The target was a putative Se/S carrier protein-like domain-containing protein from a Coriobacteriales bacterium, possibly a single domain of it. Its site was largely helical, mixing hydrophobic and charged side chains, with a strand and loops at the edges.

Target sequence: MTNFYVLFESHTYGMALYRYCRDRNICVRISPTPRAASVCCGMSLLVSPEDIEAVRKCIEESGIAVLKVVELPQQINPKRDIYC

The binder was an antibody Fv, with this starting sequence: VH: EVQLQESGPSLVKPSQTLSLTCSVTGDSVTSEMWSWIRKFPGNKLEYMGYIFFDGGTDYHPSLKSRISITRDTSKNQYYLQLNSVTTEDTATYYCARIGYDYWGQGTSVTVSS VL: DIVLTQSPATLSVTPGDSVSLSCRASQSVGAILHWYQQKSHESPRLLIKYASESISGIPSRFSGSGSGTDFTLSINSVETEDFGMYFCQQDLSSPWTFGGGTKLEIK

In silico complex, binder last:
């Protein structure tokens, strides 16, 4: 099972996309950036496979700058994953 | 329902530190982002800074040498400290949860000798 | 810093008129632009989020449009309770900034 991580150059872009998606009832979770994808700030958005296409649409519609979206084996931080 | 209330002094002397408290009910200060905003005479709004869910902060560049935003999760409060104030810091100060309809009522602070 | 320039600074109208308020960003903010109303002695109230999205409890006469750098708040048939200050705000890029405001007043 895999999850997707949306990566950002700064916290403010990550929080902007987080709010944009949550305001549209799209489930995204704030997560530490995985070590394998550490190219930027320590904050990422964790997205399930069933929601990733909706999140890609949010990225396109919002115009928020995203570094990349990576697919990785499931890494769950229970403290952060419960906010969906 | 989320409610925010500012408290602190209404008068501060120049060169002193302005300290304000935002008391939050109905939500945790460790959720999302919490901010301080001020409104100058003449209706100009300035976003001063915010504290993230993980305790990190981001400040307006013009303030970052003298501003500090902190929180106390056991009291569900977050704080503003603004050092070395001048009369130009006279404003109404608001606490707010990130950009939506949750604002405090505001507290008027005058900086005067 | 992203500067938000609002025009006009003051707009004098008669109740029943329809008006448009402008907000221009110094660089693109995509759709991450919000509109607030502030009446005397009140805290700001969110009217429109994400350029054009309505807010529950806000009269339908308020609408927003635009993206990128040019944004408009429209008020169809202004009512007496609508007079006050209107601000645009961006929270895409730090520092988050407000426009200088438009005062809507009775003619």
């Amino acid at each position: 099972m895999t999850n997707f991580y949306v990566l950002f150059e700064s916290h403010t872009y990550g929080m902007a996309l987080y709010r944009y998606c949550r305001d549209r009832n799209i489930c995204v979770r704030i997560s530490p950036t995985p070590r394998a994808a550490s190219v930027c700030c320590g904050m990422s958005l964790l997205v399930s496979p069933e929601d990733i296409e909706a999140v890609r649409k949010c990225i396109e519609e919002s115009g928020i700058a995203v570094l990349k979206v990576v697919e990785l084996p499931q890494q769950i931080n229970p403290k952060r994953d419960i906010y969906c | 329902e989320v409610q925010l209330q500012e408290s602190g002094p209404s008068l501060v002397k120049p060169s002193q530190t302005l300290s304000l408290t935002c008391s939050v009910t109905g939500d945790s200060v460790t959720s999302e982002m919490w901010s301080w905003i001020r409104k100058f005479p003449g209706n100009k709004l300035e976003y001063m800074g915010y504290i993230f869910f993980d305790g990190g902060t981001d400040y307006h560049p013009s303030l970052k040498s003298r501003i500090s935003i902190t929180r106390d999760t056991s009291k569900n409060q977050y704080y503003l400290q603004l050092n070395s104030v001048t009369t130009e810091d006279t404003a109404t100060y608001y606490c707010a949860r990130i950009g939506y309809d949750y604002w405090g009522q505001g507290t008027s602070v005058t900086v005067s000798s | 810093d992203i500067v938000l320039t609002q025009s006009p600074a003051t707009l004098s109208v008669t109740p029943g008129d329809s008006v448009s308020l402008s907000c221009r960003a110094s660089q693109s903010v995509g759709a991450i632009l919000h509109w607030y109303q502030q009446k005397s002695h009140e805290s700001p109230r969110l009217l429109i989020k994400y350029a054009s999205e309505s807010i529950s409890g806000i009269p339908s006469r308020f609408s927003g449009s635009g993206s990128g750098t040019d944004f408009t708040l429209s008020i169809n048939s202004v009512e007496t309770e609508d007079f006050g200050m209107y601000f645009c705000q961006q929270d895409l890029s730090s520092p988050w900034t407000f426009g200088g405001g438009t005062k809507l007043e009775i003619k």

Binder residues carry HC (heavy chain) or LC (light chain) and are numbered sequentially along each chain; residues without a prefix belong to the target. All structures and binding outcomes were computed, not measured. Each variant was built on and compared with the parent sequence, the best design up to that point.

## HC Tyr100→Arg

HC Tyr100, in CDR-H3, only grazed Arg19 and Asp23. In the HC Tyr100→Arg variant, predicted recognition of the target was intact. The arginine formed a salt bridge with Asp23, perhaps offset by the cost of desolvating charges. The parent sequence stayed.

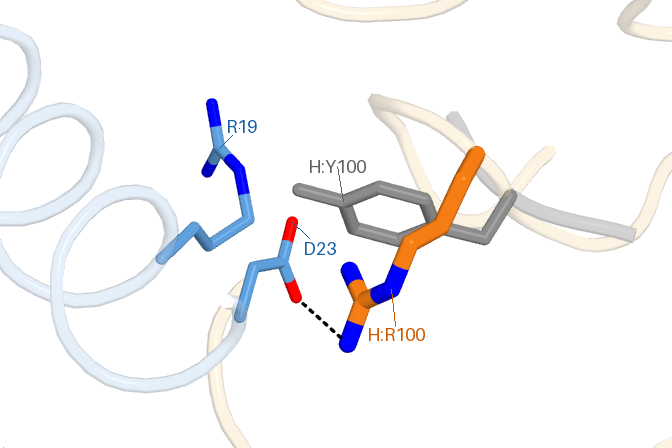
HC Tyr100→Arg beside Arg19 and Asp23, with the old side chain gray, the new one orange and target residues blue. Only one of the repeated predictions is pictured each time, with dashes for its possible hydrogen bonds; a bond that most other predictions lack is treated as absent in the text.

## HC Tyr100→Leu/LC Trp96→Leu

HC Tyr100 was swapped again, together with LC Trp96 of CDR-L3, which packed against Arg19. Predicted affinity was maintained. Neither leucine kept a steady contact, suggesting that both rings were dispensable. The swaps were not kept.

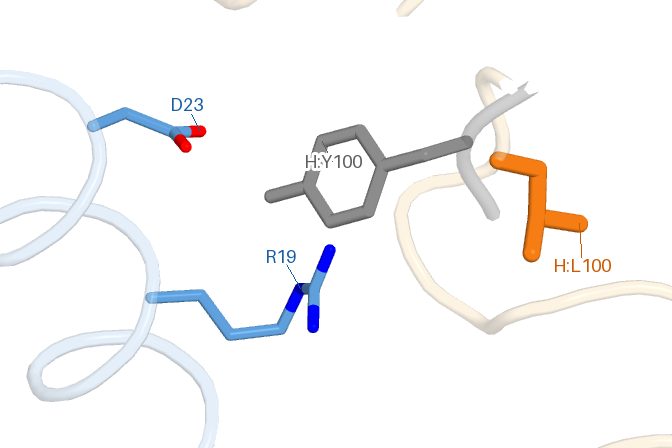
HC Tyr100→Leu with Arg19 and Asp23.

## LC Glu53→Tyr/LC Trp96→Ser

LC Glu53, in CDR-L2, formed a salt bridge with Arg24, while LC Trp96 lay against Arg19. With these swaps introduced, predicted affinity fell sharply, and the complex could not be reliably placed. Losing the charge pair may have mattered, but so might shrinking tryptophan to a small polar residue. Both were dropped.

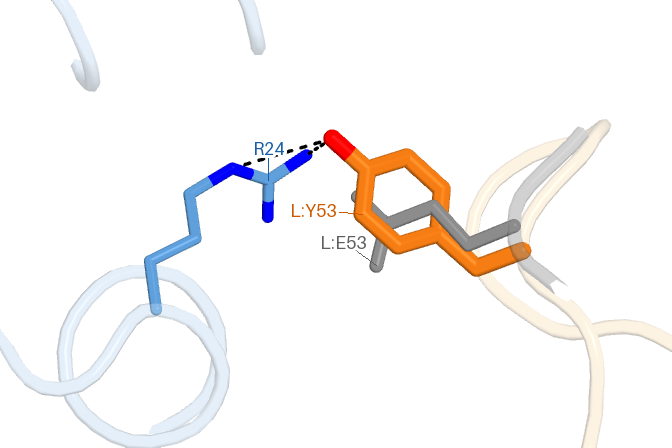
LC Glu53→Tyr with Arg24.

## LC Tyr50→Ile

LC Tyr50, in CDR-L2, packed against Tyr20 and Asp23 and hydrogen-bonded to Asp23 and the Tyr20 backbone. The prediction here was that binding went down. Isoleucine retained only the Tyr20 packing, probably because a short, branched chain could not cover the helix as a flat ring did. It was discarded.

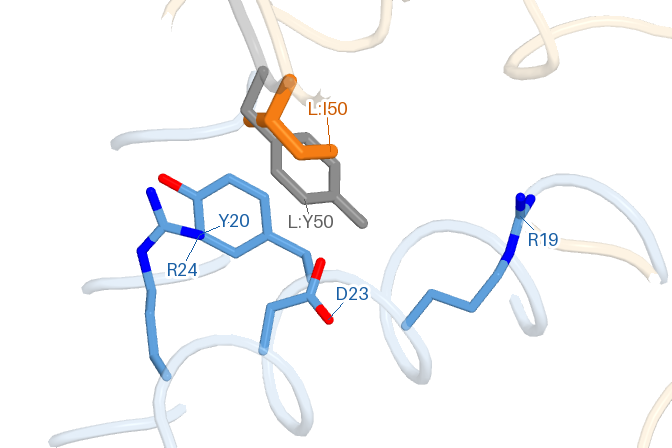
LC Tyr50→Ile with Arg19, Tyr20, Asp23 and Arg24.

## HC Asp54→Ser/LC Leu92→Lys

HC Asp54, in CDR-H2, brushed His11, and LC Leu92, in CDR-L3, packed against Tyr13 and Ile64. Were the binder to take on both swaps, the expected result would be weaker binding. The serine hydrogen-bonded to His11 and the lysine to the Gly63 backbone, but the leucine's packing vanished. Polar bonds plausibly failed to replace hydrophobic contact, and the parent sequence stood.

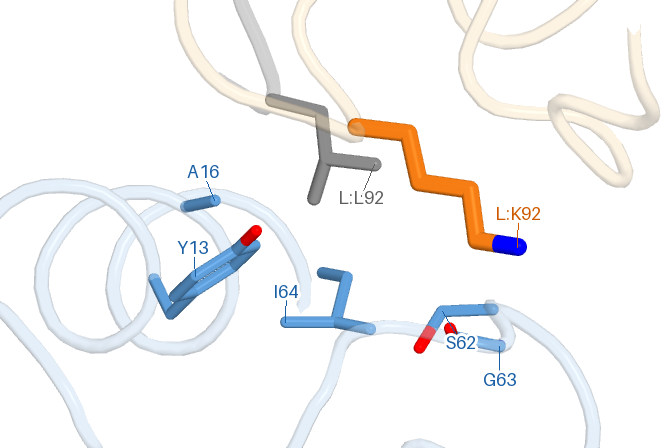
LC Leu92→Lys with Tyr13, Ala16, Ser62, Gly63 and Ile64.

## LC Leu92→Ala

This variant changed only LC Leu92, the partner of Tyr13 and Ile64. The swap weakened modelled binding. Alanine scarcely reached Tyr13 and lost Ile64, suggesting that this patch needed a larger hydrophobic side chain. Leucine stayed.

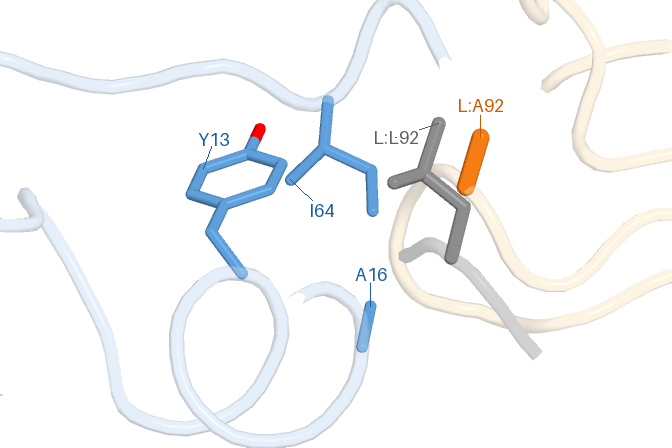
LC Leu92→Ala with Tyr13, Ala16 and Ile64.

## LC Ser93→Lys

LC Ser93, in CDR-L3, lightly touched Thr12 and Tyr13. In this variant, predicted recognition was better, and it became the parent sequence. The lysine itself only skimmed Tyr13. Elsewhere, HC Glu32 gained packing and a hydrogen bond with Tyr18, and HC Phe52 met Thr12, while several LC contacts lapsed. The benefit may therefore have been indirect.

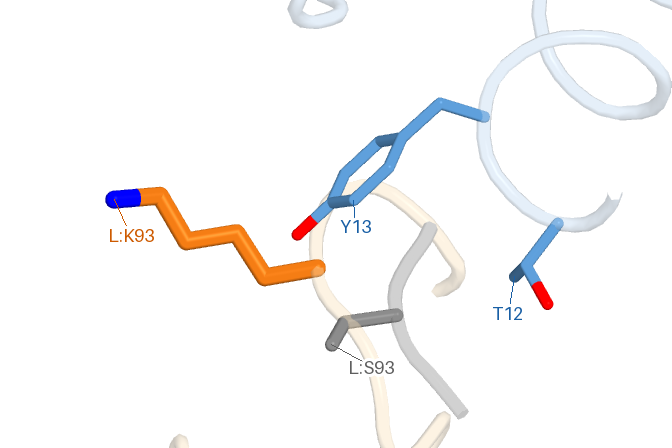
LC Ser93→Lys with Thr12 and Tyr13.

## HC Glu32→Asp/LC Trp96→Phe

HC Glu32, in CDR-H1, packed against Met15 and Tyr18, hydrogen-bonded to Tyr18 and formed a salt bridge with Arg22. LC Trp96 now rested on Thr12. Predicted affinity improved, and both swaps were carried forward.

The pose shifted, with aspartate keeping the Arg22 bridge and phenylalanine the Thr12 contact. In CDR-L1, LC Ala31 regained a backbone hydrogen bond with Ser62 and LC Ile32 returned to Ile64, though some CDR-H2 packing was lost. The smaller side chains may have let the LC settle closer, but neither could be credited alone.

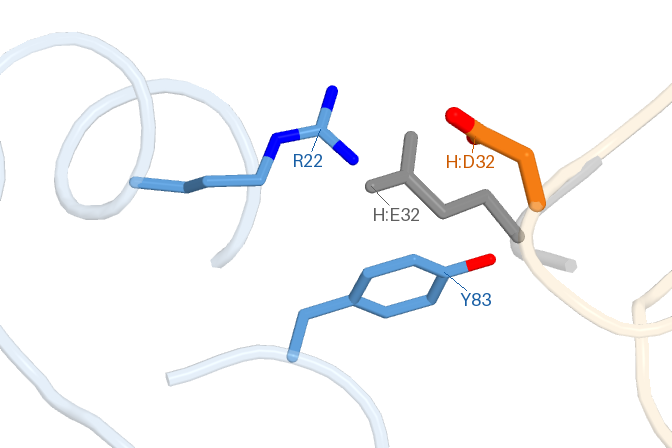
HC Glu32→Asp with Arg22 and Tyr83, the old binder laid onto the new pose.

## HC Ser31→Thr/HC Asp32→Asn

In CDR-H1, HC Ser31 grazed Tyr83 and HC Asp32 paired with Arg22. With these swaps introduced, computed affinity fell steeply. Threonine packed against Tyr83, but asparagine lost the salt bridge and merely brushed Met15. Removing the negative charge was the likelier cause, although it was not tested alone. Neither swap was retained.

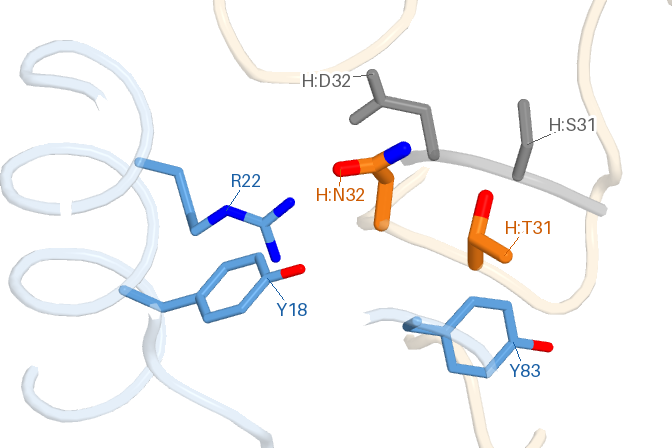
HC Ser31→Thr/HC Asp32→Asn with Tyr18, Arg22 and Tyr83.

## LC Tyr50→Phe

In this parent sequence, LC Tyr50 packed against Tyr20 and Asp23 and hydrogen-bonded to Asp23. The predicted effect on binding was flat. Phenylalanine lost the hydrogen bond but covered Arg19, Tyr20 and Asp23. Set beside the isoleucine result, this suggested that the ring mattered more than the hydroxyl. The parent sequence was unchanged.

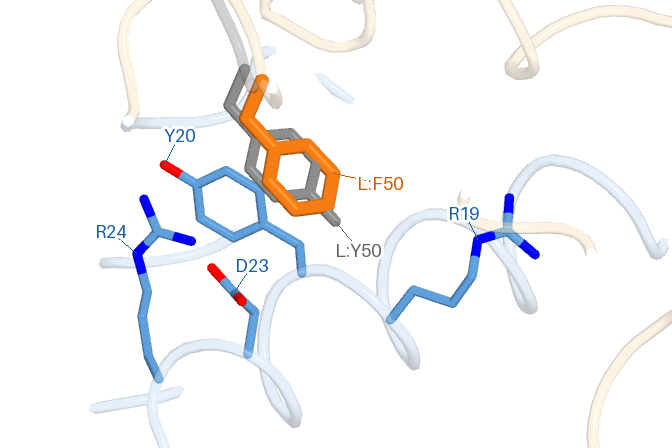
LC Tyr50→Phe with Arg19, Tyr20, Asp23 and Arg24.

## LC Tyr50→Phe/LC Leu92→Met

The same LC Tyr50 swap was paired with one at LC Leu92, which packed against Tyr13 and Ile64 and made a backbone hydrogen bond to Thr12. Taking on both was expected to bring a large loss of binding. Methionine kept only Ile64. Since phenylalanine alone had been neutral, the loss pointed to methionine, whose flexible chain presumably fitted less well than branched leucine. The pair was dropped.

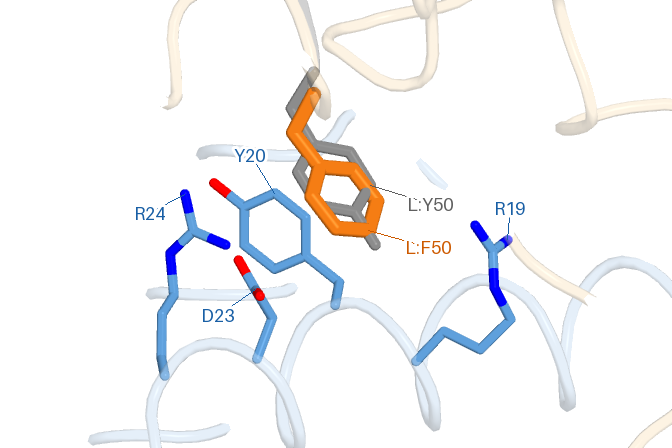
LC Tyr50→Phe in the double variant, with Arg19, Tyr20, Asp23 and Arg24.

## HC Ser31→Asn/LC Ala31→Phe

HC Ser31 skimmed Tyr83, while LC Ala31 sat against Ser62, hydrogen-bonded backbone to backbone. These swaps greatly weakened predicted binding and were discarded. Asparagine still only skimmed Tyr83. Phenylalanine lost Ser62 and just touched Tyr20 and Glu61, and LC Leu92 lost Thr12 and Tyr13. The ring was probably too bulky for so close an approach, though the asparagine could have contributed.

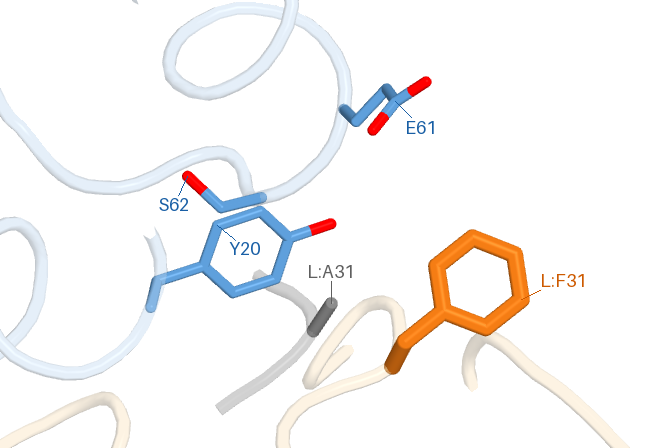
LC Ala31→Phe with Tyr20, Glu61 and Ser62.

## LC Tyr50→Phe/LC Ser94→His

LC Tyr50 lay on Tyr20 and Asp23, hydrogen-bonding to the latter, and LC Ser94, in CDR-L3, grazed Thr12. In this variant, modelled recognition was better, making it the parent sequence. Phenylalanine kept the packing, and framework residue LC Lys49 added packing against Asp23. Phenylalanine's earlier neutrality implicated histidine, alone or in combination, but histidine hardly touched Thr12, so the contacts left the gain unexplained.

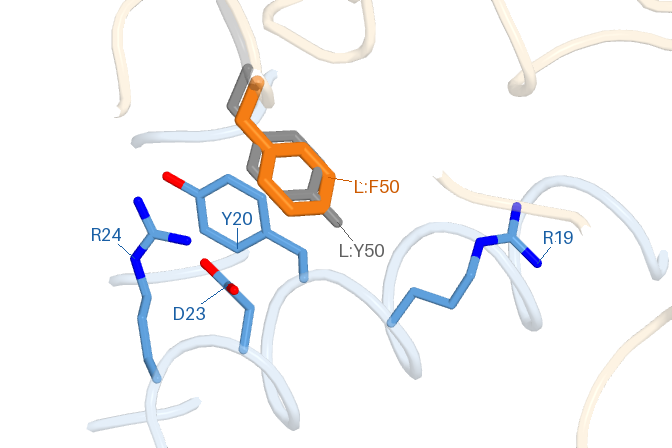
LC Tyr50→Phe, from the variant with LC Ser94→His, beside Arg19, Tyr20, Asp23 and Arg24.

## HC Met33→Leu/LC Ile32→Leu

HC Met33, in CDR-H1, packed against Met15, and LC Ile32 against Ile64. Predicted affinity worsened markedly. Both leucines kept those partners, and CDR-H2 gained hydrogen bonds to His11 and Thr12. However, HC Asp32 lost its packing on Arg19, and LC Asp91 its backbone hydrogen bond to that residue. Either change of shape may have disturbed the fit around Arg19, and neither was kept.

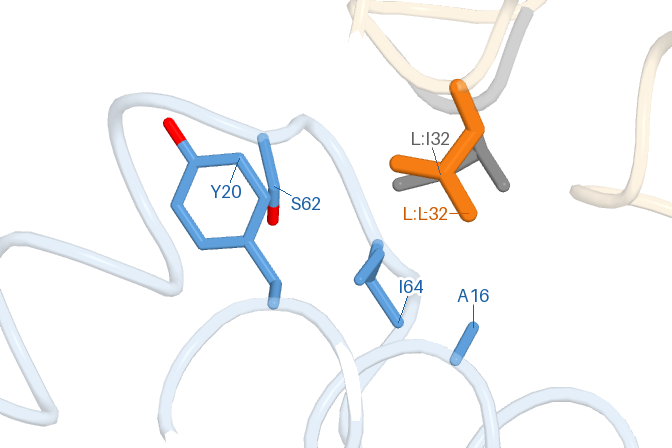
LC Ile32→Leu with Ala16, Tyr20, Ser62 and Ile64.

## LC Phe50→Arg

LC Phe50 packed against Tyr20 and Asp23. With arginine introduced, predicted affinity fell sharply, and no reliable pose emerged. Asp23 offered an opposite charge, but losing the ring and placing a cation near Arg19 and Arg24 probably outweighed that. The parent sequence stayed.

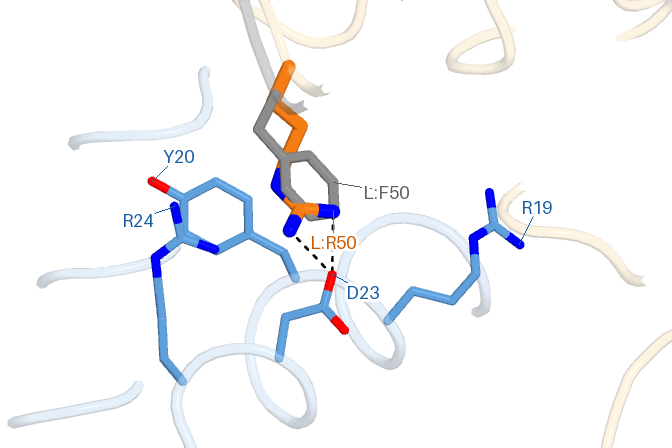
LC Phe50→Arg with Arg19, Tyr20, Asp23 and Arg24.

## What the target wants

The best design carried HC Glu32→Asp/LC Tyr50→Phe/LC Ser93→Lys/LC Ser94→His/LC Trp96→Phe. It was predicted to bind far better than the starting design, with a confidently modelled interface.

Final sequence: VH: EVQLQESGPSLVKPSQTLSLTCSVTGDSVTSDMWSWIRKFPGNKLEYMGYIFFDGGTDYHPSLKSRISITRDTSKNQYYLQLNSVTTEDTATYYCARIGYDYWGQGTSVTVSS VL: DIVLTQSPATLSVTPGDSVSLSCRASQSVGAILHWYQQKSHESPRLLIKFASESISGIPSRFSGSGSGTDFTLSINSVETEDFGMYFCQQDLKHPFTFGGGTKLEIK

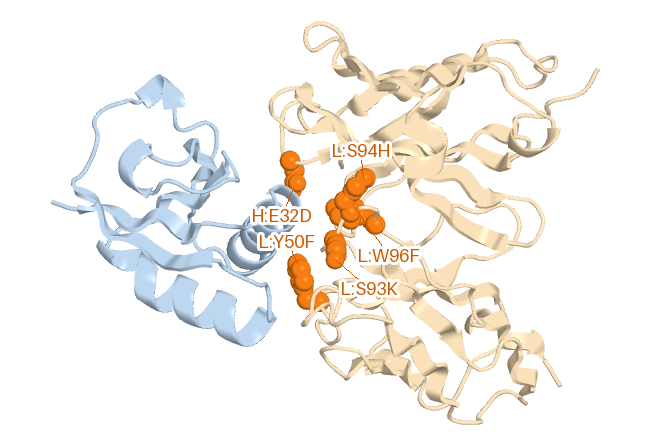
The final complex, with the target pale blue, the binder pale orange and side chains that differ from the start as orange spheres.

The predictions favored an aromatic ring at LC 50 against Tyr20 and Asp23, and leucine at LC 92 against Tyr13 and Ile64. Evidence from paired swaps also favored a small residue at LC 31 beside Ser62 and an acid at HC 32, which finally paired with Arg19 rather than Arg22.

In the final model, HC Met33, HC Phe52 and HC Phe53 covered Met15, and LC Ile32 met Ile64. Salt bridges joined LC Asp91 to Arg19, LC Lys49 to Asp23 and LC Glu53 to Arg24. None of these binder residues was tested alone. HC 100 was tolerant, and the predictions favored lysine at LC 93, histidine at LC 94 and phenylalanine at LC 96, for less clear reasons.

The predictions argued against non-aromatic residues at LC 50, replacing LC Leu92, crowding Ser62 and removing acids that face the target's arginines. Even conservative swaps could be costly, and an added hydrogen bond or salt bridge did not by itself raise predicted affinity.